The starting design was a 64-residue minibinder that laid its second and third helices against a DinB family protein from Bacteroidota, with its C-terminal tail extending the interface. Nothing here was measured: the structures were computed, and every binding outcome was inferred from them.

Target sequence: MLYLSLQNRLKEQHLAIEEVIRNTEASRLSLVPSPGKWSAKDNIVHLAKYQPVFIERINTILKTDLPSFERYLAENDPEFERWRVMDIKDLLERMKADRQLLFNLIISLSDKDLQRVGKHPKFGMLTITQWTEFFVLHEAHHIFTIFQLTNDIQLK

Starting binder sequence: GLTEEEKGMTGPELFARLTRRLYSLFAQAAATSDPEELEEIFRAIREAFNEMFGDSPKDKGVKV

A model of the two together, with the target as the first chain:
């Protein structure tokens, strides 16, 4: 059984994005803060696009013994640019739908399934529980970045 | 940057260490009412996230 605090973060953490951007106009969410950096919207696009990648990684761990994964880089994903033109509302609705699929998948897993491992190129052999923790921390990283771009960026 | 101890860790050990560091920083942020202390803690959180996910000023993308 996935421990309760991780279940709760998986179920609800992405909903914080709407709160963080609530008072920021869409045109400002698309502003790039400096060359080579992502806008708040780019961070949302990345989170929305990574979620199906993560779901496929979990499915692979469930059906393949000891799979090895290459690092996912948004800059190498040709679909990233196609997703960048989507409305933020549509991105968030897609993210919520995919999150429901992911959450239902993870909470249905037995303790035996949760102990199955896949190799992360940086962090080595991680269980599905640890992969799920990695997923929510990665999301928290981007939500923190979005917060700083929308609520904290005005520091001189 | 990784400490010297962290540079010697296996992948799973490093993951557990960085995860613990982030949760300690989250707890520190929740416990302070000092804006200057909070700014320092936020800076440390950014550094820990960048160490885990590679989002440094020198990196051109996020590595997951």
């Amino acid at each position: 059984m996935l421990y309760l605090s991780l279940q709760n973060r998986l179920k609800e953490q992405h909903l914080a994005i709407e709160e963080v951007i609530r008072n920021t106009e869409a045109s400002r969410l698309s502003l790039v803060p400096s060359p080579g950096k992502w806008s708040a919207k780019d961070n949302i696009v990345h989170l929305a696009k990574y979620q199906p990648v993560f779901i496929e990684r979990i499915n692979t761990i469930l059906k393949t013994d000891l799979p090895s994964f290459e690092r996912y880089l948004a800059e190498n994903d040709p679909e990233f640019e196609r997703w960048r033109v989507m409305d933020i509302k549509d991105l968030l609705e897609r993210m919520k739908a995919d999150r429901q699929l992911l959450f239902n998948l993870i909470i249905s897993l037995s303790d035996k399934d949760l102990q199955r491992v896949g190799k992360h190129p940086k962090f080595g052999m991680l269980t599905i529980t640890q992969w799920t923790e990695f997923f929510v921390l990665h999301e928290a990283h981007h939500i923190f970045t979005i917060f700083q771009l929308t609520n904290d960026i005005q520091l001189k | 940057g990784l400490t010297e101890e962290e540079k010697g860790m296996t992948g799973p050990e490093l993951f557990a260490r960085l995860t613990r560091r982030l949760y300690s920083l989250f707890a520190q942020a929740a416990a302070t009412s000092d804006p200057e202390e909070l700014e320092e803690i936020f800076r440390a959180i950014r550094e820990a996230f960048n160490e885990m996910f590679g989002d440094s000023p020198k990196d051109k993308g996020v590595k997951v």

On binder helix 2, Phe15 sat among target Phe123, Leu126, Gln130, Glu133 and Phe134, while Tyr23 hydrogen-bonded to target Arg9 and Glu133. On helix 3, Phe42, Ile45, Arg46 and Phe49 gathered around target Phe144, and Phe53 lay against target Phe134, Leu137, His138 and His141. The tail ended with Val64, whose backbone paired with that of target Tyr72. Each round mutated the baseline, meaning the best binder so far, and was compared with it.

In round 1, mutating the binder by Ile45→Val and Phe49→Ile was predicted to make it bind far less strongly. The shorter Val45 no longer held target Phe144. Phe49 had spanned target Ala140, His141 and Phe144, whereas isoleucine reached only His141. Both mutations thus withdrew helix 3 packing from the same aromatic ring, which a new salt bridge from binder Glu51 to target Lys122 apparently could not offset.

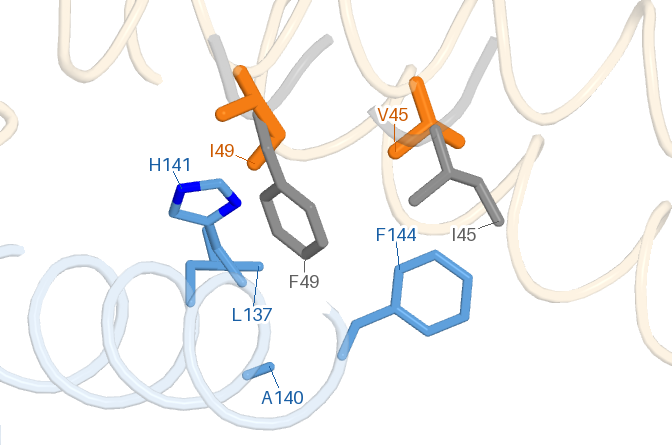
Phe49→Ile and Ile45→Val near target Leu137, Ala140, His141 and Phe144, with old side chains in gray, new ones in orange and target residues in blue. Here and below, any dashes link polar atoms that lie close in one sampled model; only those that persist from model to model count as bonds in the text.

With Phe15→Tyr and Pro57→Glu in round 2, predicted binding weakened. Tyr15 hydrogen-bonded to the backbone of target Gln130 and Phe134 but lost contact with Glu133. In the tail, Glu57 formed a salt bridge with target Lys37, which proline had only grazed, and a backbone hydrogen bond with target Trp38. These gains left the decline unexplained, although burying a hydroxyl at position 15 may have been costly.

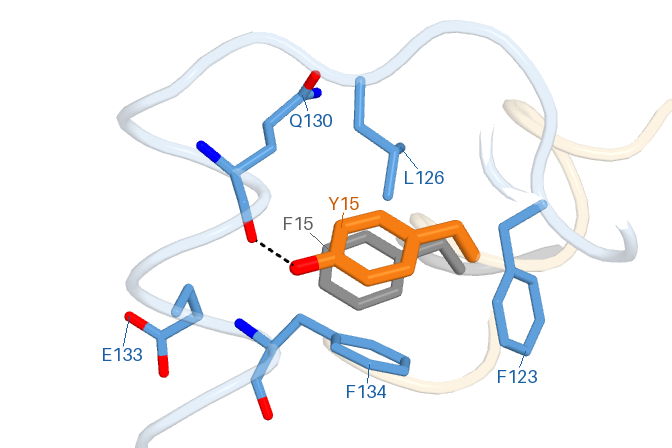
Phe15→Tyr among target Phe123, Leu126, Gln130, Glu133 and Phe134.

Between the baseline and the round 3 variant, Phe49→Arg with Met52→Ala, the better predicted binder was by far the baseline. The variant could not be placed reliably on the target, so its contacts were unknown. Putting a charge in place of the Phe49 ring, while trimming the methionine that had rested on target Phe123 and Leu137, plausibly removed too much nonpolar surface from helix 3.

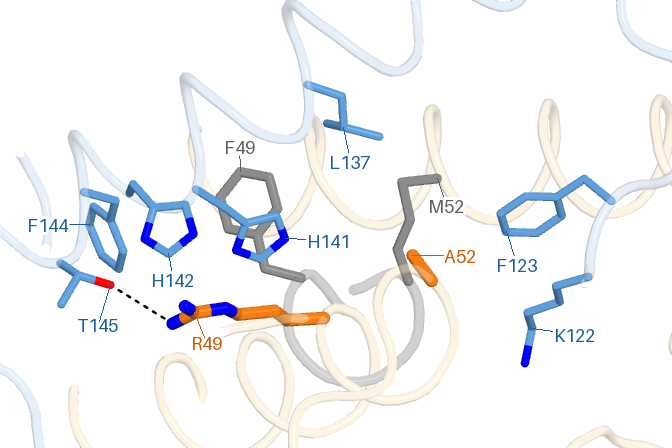
Phe49→Arg and Met52→Ala, with target residues including Phe123, Leu137, His141 and Phe144.

In round 4, a binder carrying Phe42→Tyr and Phe53→Asn was expected to bind less strongly. Tyr42 kept target Phe144 and also reached Phe147 and Leu155. Asn53 made hydrogen bonds to target His141 and, through its backbone, Arg71, but gave up all the packing of the phenyl ring. That loss seemed the likelier cause, though the mutations were not tested separately.

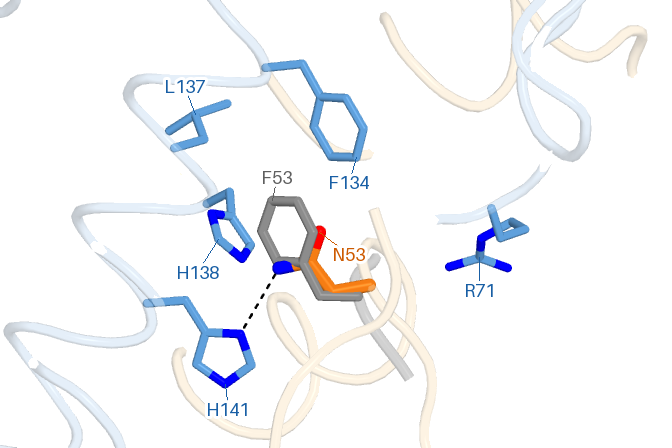
Phe53→Asn beside target Arg71, Phe134, Leu137, His138 and His141.

With Leu14→Ile and Phe49→Ile in round 5, modelled binding weakened sharply. On helix 2, Ile14 touched target Phe123 as leucine had. Ile49 again retained only target His141, the binder shifted its position, and binder Ile45 came away from target Phe144. A compact, branched side chain appeared unable to cover the surface that the flat ring had occupied.

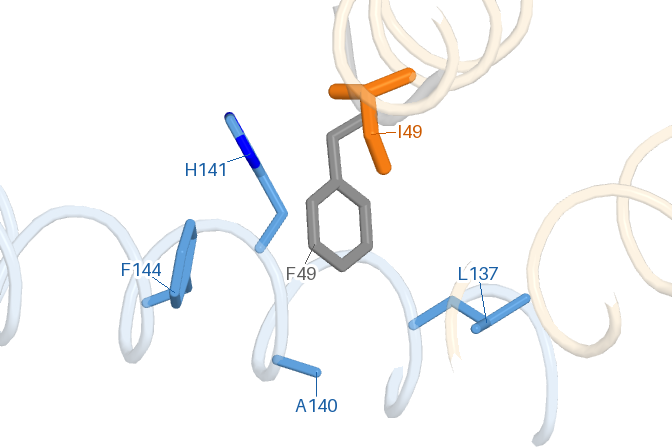
Phe49→Ile facing target Leu137, Ala140, His141 and Phe144.

Round 6 set Phe15→Trp with Glu51→Asp against the baseline, and the baseline was computed to bind much better. Asp51, on helix 3, preserved the backbone hydrogen bond to target Lys122. Trp15 lost target Gln130, and nearby binder Thr19 lost target Leu137, suggesting that the larger indole disturbed the seating of helix 2.

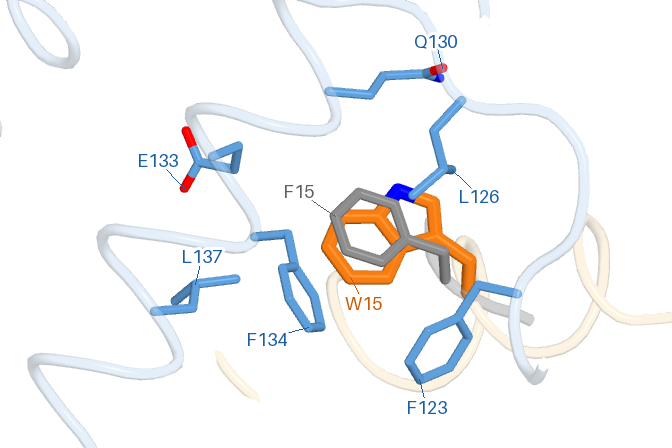
Phe15→Trp among target Phe123, Leu126, Gln130, Glu133, Phe134 and Leu137.

Mutated by Phe49→Arg and Asn50→Asp in round 7, the binder was predicted to bind far less strongly. Arg49 hydrogen-bonded to target His141 and still lay against Phe144, but missed Ala140, while Asp50 lost the asparagine's marginal contact with target His141. Binder Phe42 and Ile45 both left target Phe144. Arginine seemed to have the length for this site without the nonpolar face that supported the surrounding cluster.

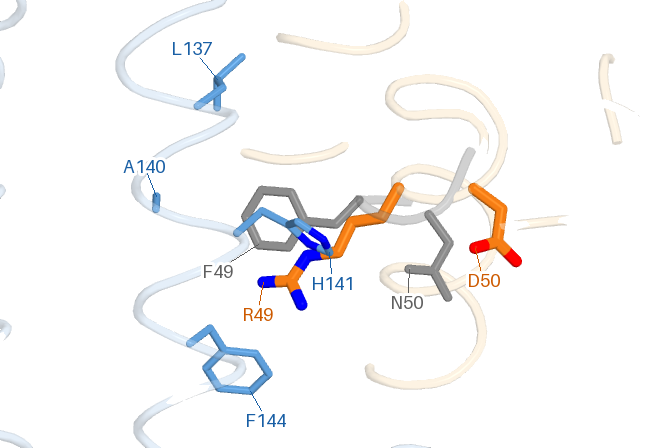
Phe49→Arg and Asn50→Asp near target Leu137, Ala140, His141 and Phe144.

With Gly11→Met and Phe49→Gln in round 8, predicted binding fell steeply. On helix 2, Met11 rested against target Lys122 and Phe123, which glycine had scarcely reached. Gln49 hydrogen-bonded to target His141 but abandoned Ala140 and Phe144. As with arginine, a polar bond to the histidine appeared a poor exchange for broad aromatic packing.

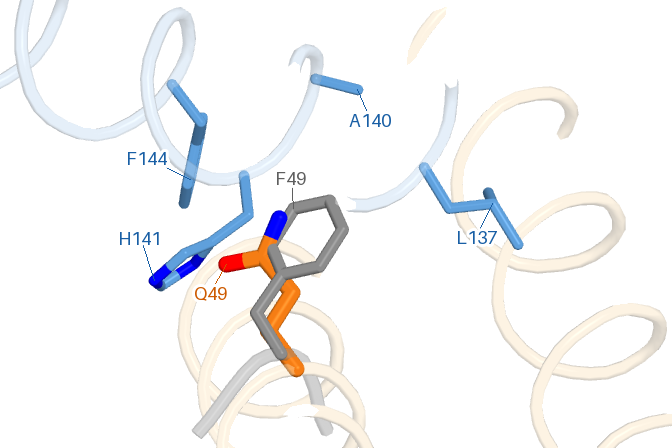
Phe49→Gln opposite target Leu137, Ala140, His141 and Phe144.

Of the baseline and the round 9 variant, Arg46→Gln with Val62→His, the better predicted binder was the variant. Gln46 kept target Phe144, added Leu155 and hydrogen-bonded to Gln148. In the tail, His62 stayed on target Trp38 but traded target His46 and His142 for hydrogen bonds with Glu75 and the Ala74 backbone. Binder Leu22 and Phe26 also closed onto target Leu137. Either mutation could have been responsible, and both entered the baseline.

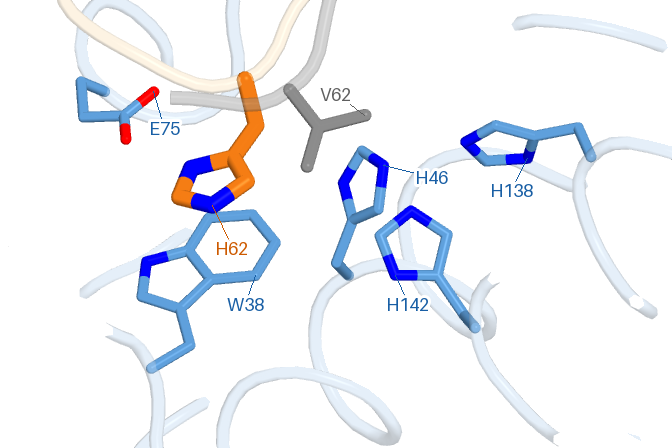
Val62→His among target Trp38, His46, Glu75, His138 and His142.

In round 10, introducing Phe53→Leu and Gly61→His was expected to make the binder hold far less strongly. His61, like glycine, only brushed target Glu75. Leu53 kept much of the ring's packing but lost target Leu137. Further along helix 3, binder Phe42, Arg43 and Gln46 lost target Phe147, Leu155 and Phe144, respectively, so the penalty may have reflected a looser fit of the whole helix.

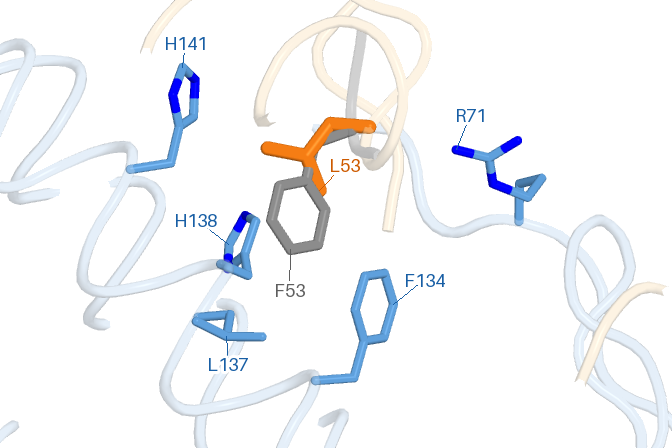
Phe53→Leu beside target Arg71, Phe134, Leu137, His138 and His141.

With Thr19→Lys and Val64→Ser in round 11, computed binding held about steady, and neither mutation was kept. Lys19, on helix 2, formed a salt bridge with target Glu133, while binder Tyr23 lost its hydrogen bond to that same carboxylate. Ser64 gave up target Phe134 but hydrogen-bonded to target His46 and His138, and its backbone bonds survived. Gains and losses may have roughly cancelled.

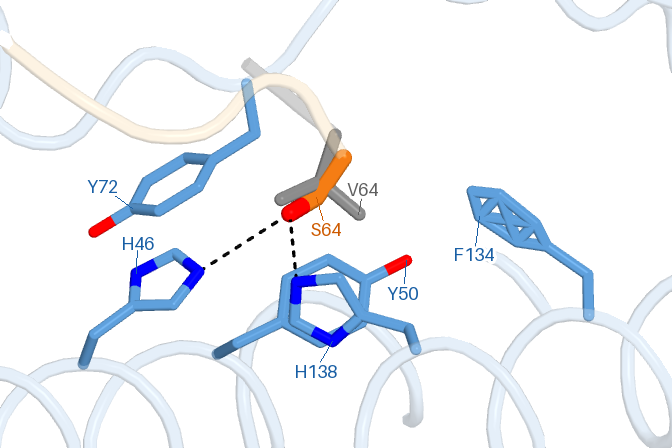
Val64→Ser among target His46, Tyr50, Tyr72, Phe134 and His138.

Round 12 compared Gly54→Tyr plus Gly61→Gln with the baseline, and the variant was the better binder in the prediction. Just beyond helix 3, Gly54 had made no lasting contact. Tyr54 lay against target His141 and hydrogen-bonded to it, while its backbone bonded to target Lys122. Gln61 only skimmed target Leu73 and Glu75. The contacts pointed toward the tyrosine, whose ring and hydroxyl both suit a histidine partner, but its effect was not isolated. Both mutations were carried forward.

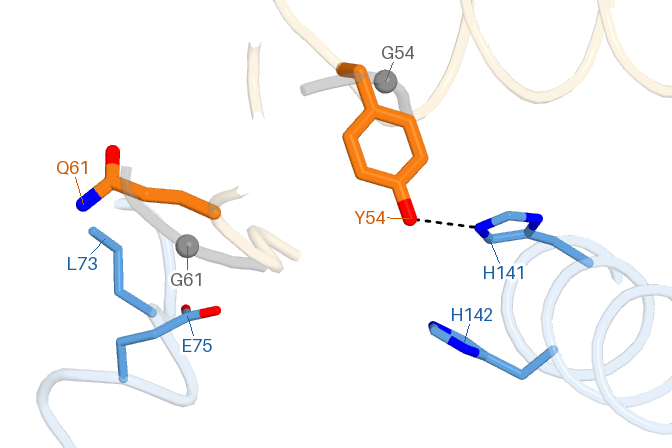
Gly54→Tyr and Gly61→Gln with target Leu73, Glu75, His141 and His142.

Given Phe15→Tyr and Phe49→Leu in round 13, the binder was predicted to bind much less strongly. Tyr15 again exchanged contact with target Glu133 for hydrogen bonds to the target backbone, and binder Tyr23 lost packing against target Arg9 and Leu137. Leu49 reached only target His141, suggesting that hydrophobicity alone was insufficient there.

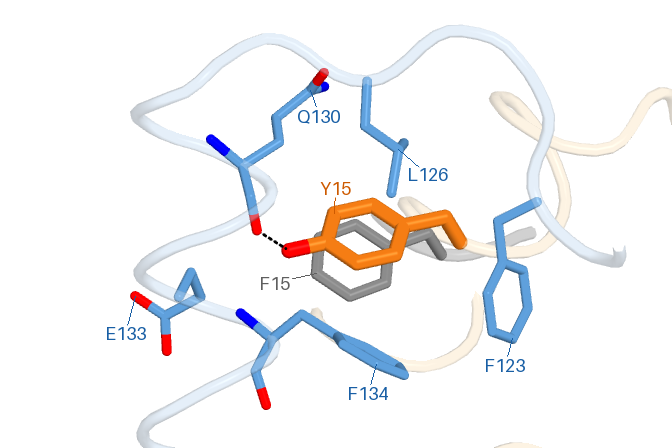
Phe15→Tyr next to target Phe123, Leu126, Gln130, Glu133 and Phe134.

With Phe53→Asn and His62→Ile in round 14, modelled binding weakened. Asn53 replaced the ring's packing with a hydrogen bond to target His141, while binder Tyr54 lost its own bond to that residue. Ile62 left target Trp38, Ala74 and Glu75 for His141 and His142. The resemblance to round 4 implicated the missing phenyl ring, although the tail may have contributed.

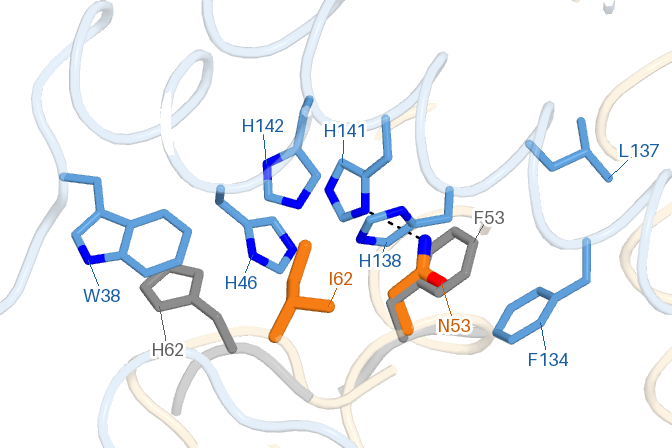
His62→Ile and Phe53→Asn, with target residues including Trp38, Phe134, Leu137, His141 and His142.

Between the baseline and the round 15 variant, Phe15→Ile with Phe49→Leu, the prediction strongly favored the baseline. Ile15 lost target Gln130 and Glu133, and neighboring binder Leu14 left target Phe123. Leu49 held target His141 and Phe144 this time but still missed Ala140. Replacing a ring on each helix probably left both less closely fitted.

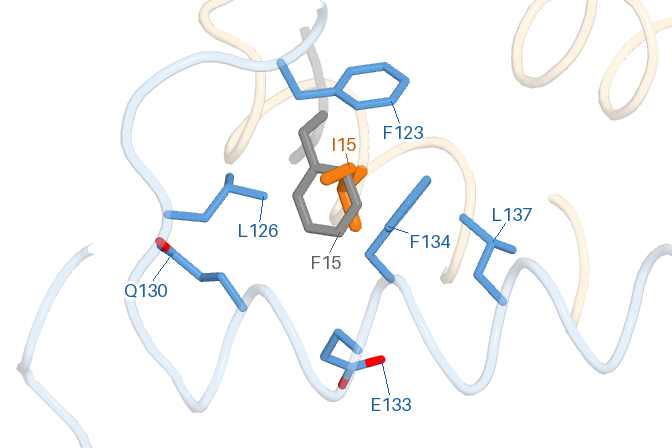
Phe15→Ile among target Phe123, Leu126, Gln130, Glu133, Phe134 and Leu137.

In round 16, mutating the binder by Glu51→Lys and His62→Val was predicted to make it bind more strongly, and both changes were kept. Lys51 preserved the backbone hydrogen bond to target Lys122, which gained a salt bridge with binder Asp55. Val62 gave up the histidine's hydrogen bonds and returned to target His46 and His142, while binder Lys60 and Gln61 engaged target Gly36. The rearranged tail may have helped. Because the opposite swap had accompanied a gain in round 9, no general preference between valine and histidine could be inferred.

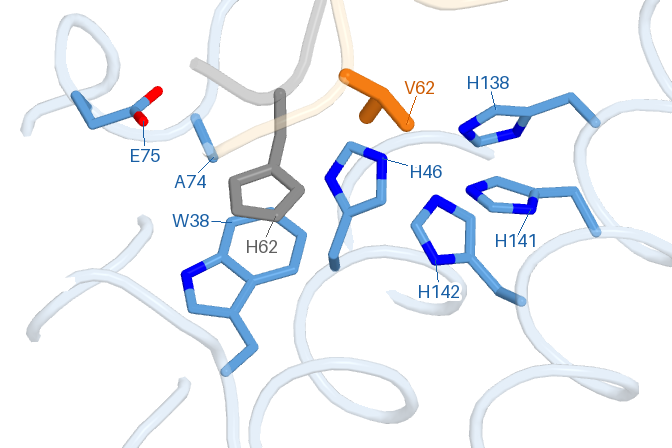
His62→Val, with target residues including Trp38, His46, Ala74, Glu75 and His142.

The round 16 variant was the best design overall. It differed from the start by Arg46→Gln, Glu51→Lys, Gly54→Tyr and Gly61→Gln, had a confidently modelled interface, and was predicted to bind far better.

Final binder sequence: GLTEEEKGMTGPELFARLTRRLYSLFAQAAATSDPEELEEIFRAIQEAFNKMFYDSPKDKQVKV

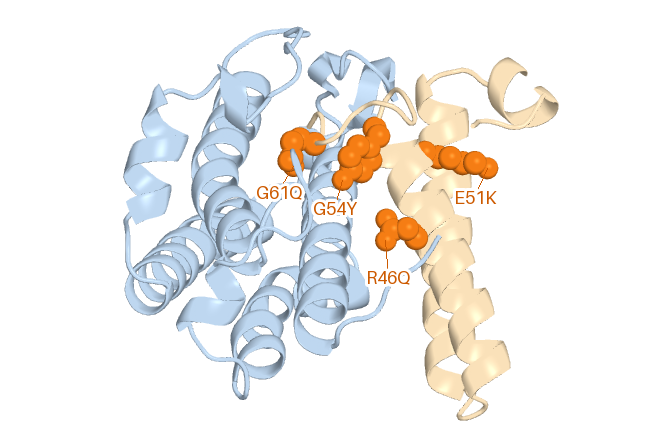
The whole final complex, with the target in pale blue, the binder in pale orange and side chains that differ from the start as orange spheres.

The predictions favored a binder built around three phenylalanines: Phe15 against target Phe123 and Phe134, Phe49 across target Ala140, His141 and Phe144, and Phe53 beside target Leu137 and His138. Every variant that replaced one fared worse, although each also carried a second mutation. The substitutions to avoid were tyrosine, tryptophan or isoleucine at binder position 15, isoleucine, leucine, glutamine or arginine at 49, and leucine or asparagine at 53.

Around that core, the favored binder had Gln46 reaching target Gln148, Tyr54 against target His141, lysine at 51, and a tail with Gln61 bonded to the target's Gly36 backbone and Val62 against target His46 and His142. Binder position 64 kept its backbone bonds with either valine or serine. In these models, new hydrogen bonds accompanied better binding when they were added around intact aromatic packing, and did not make up for its removal.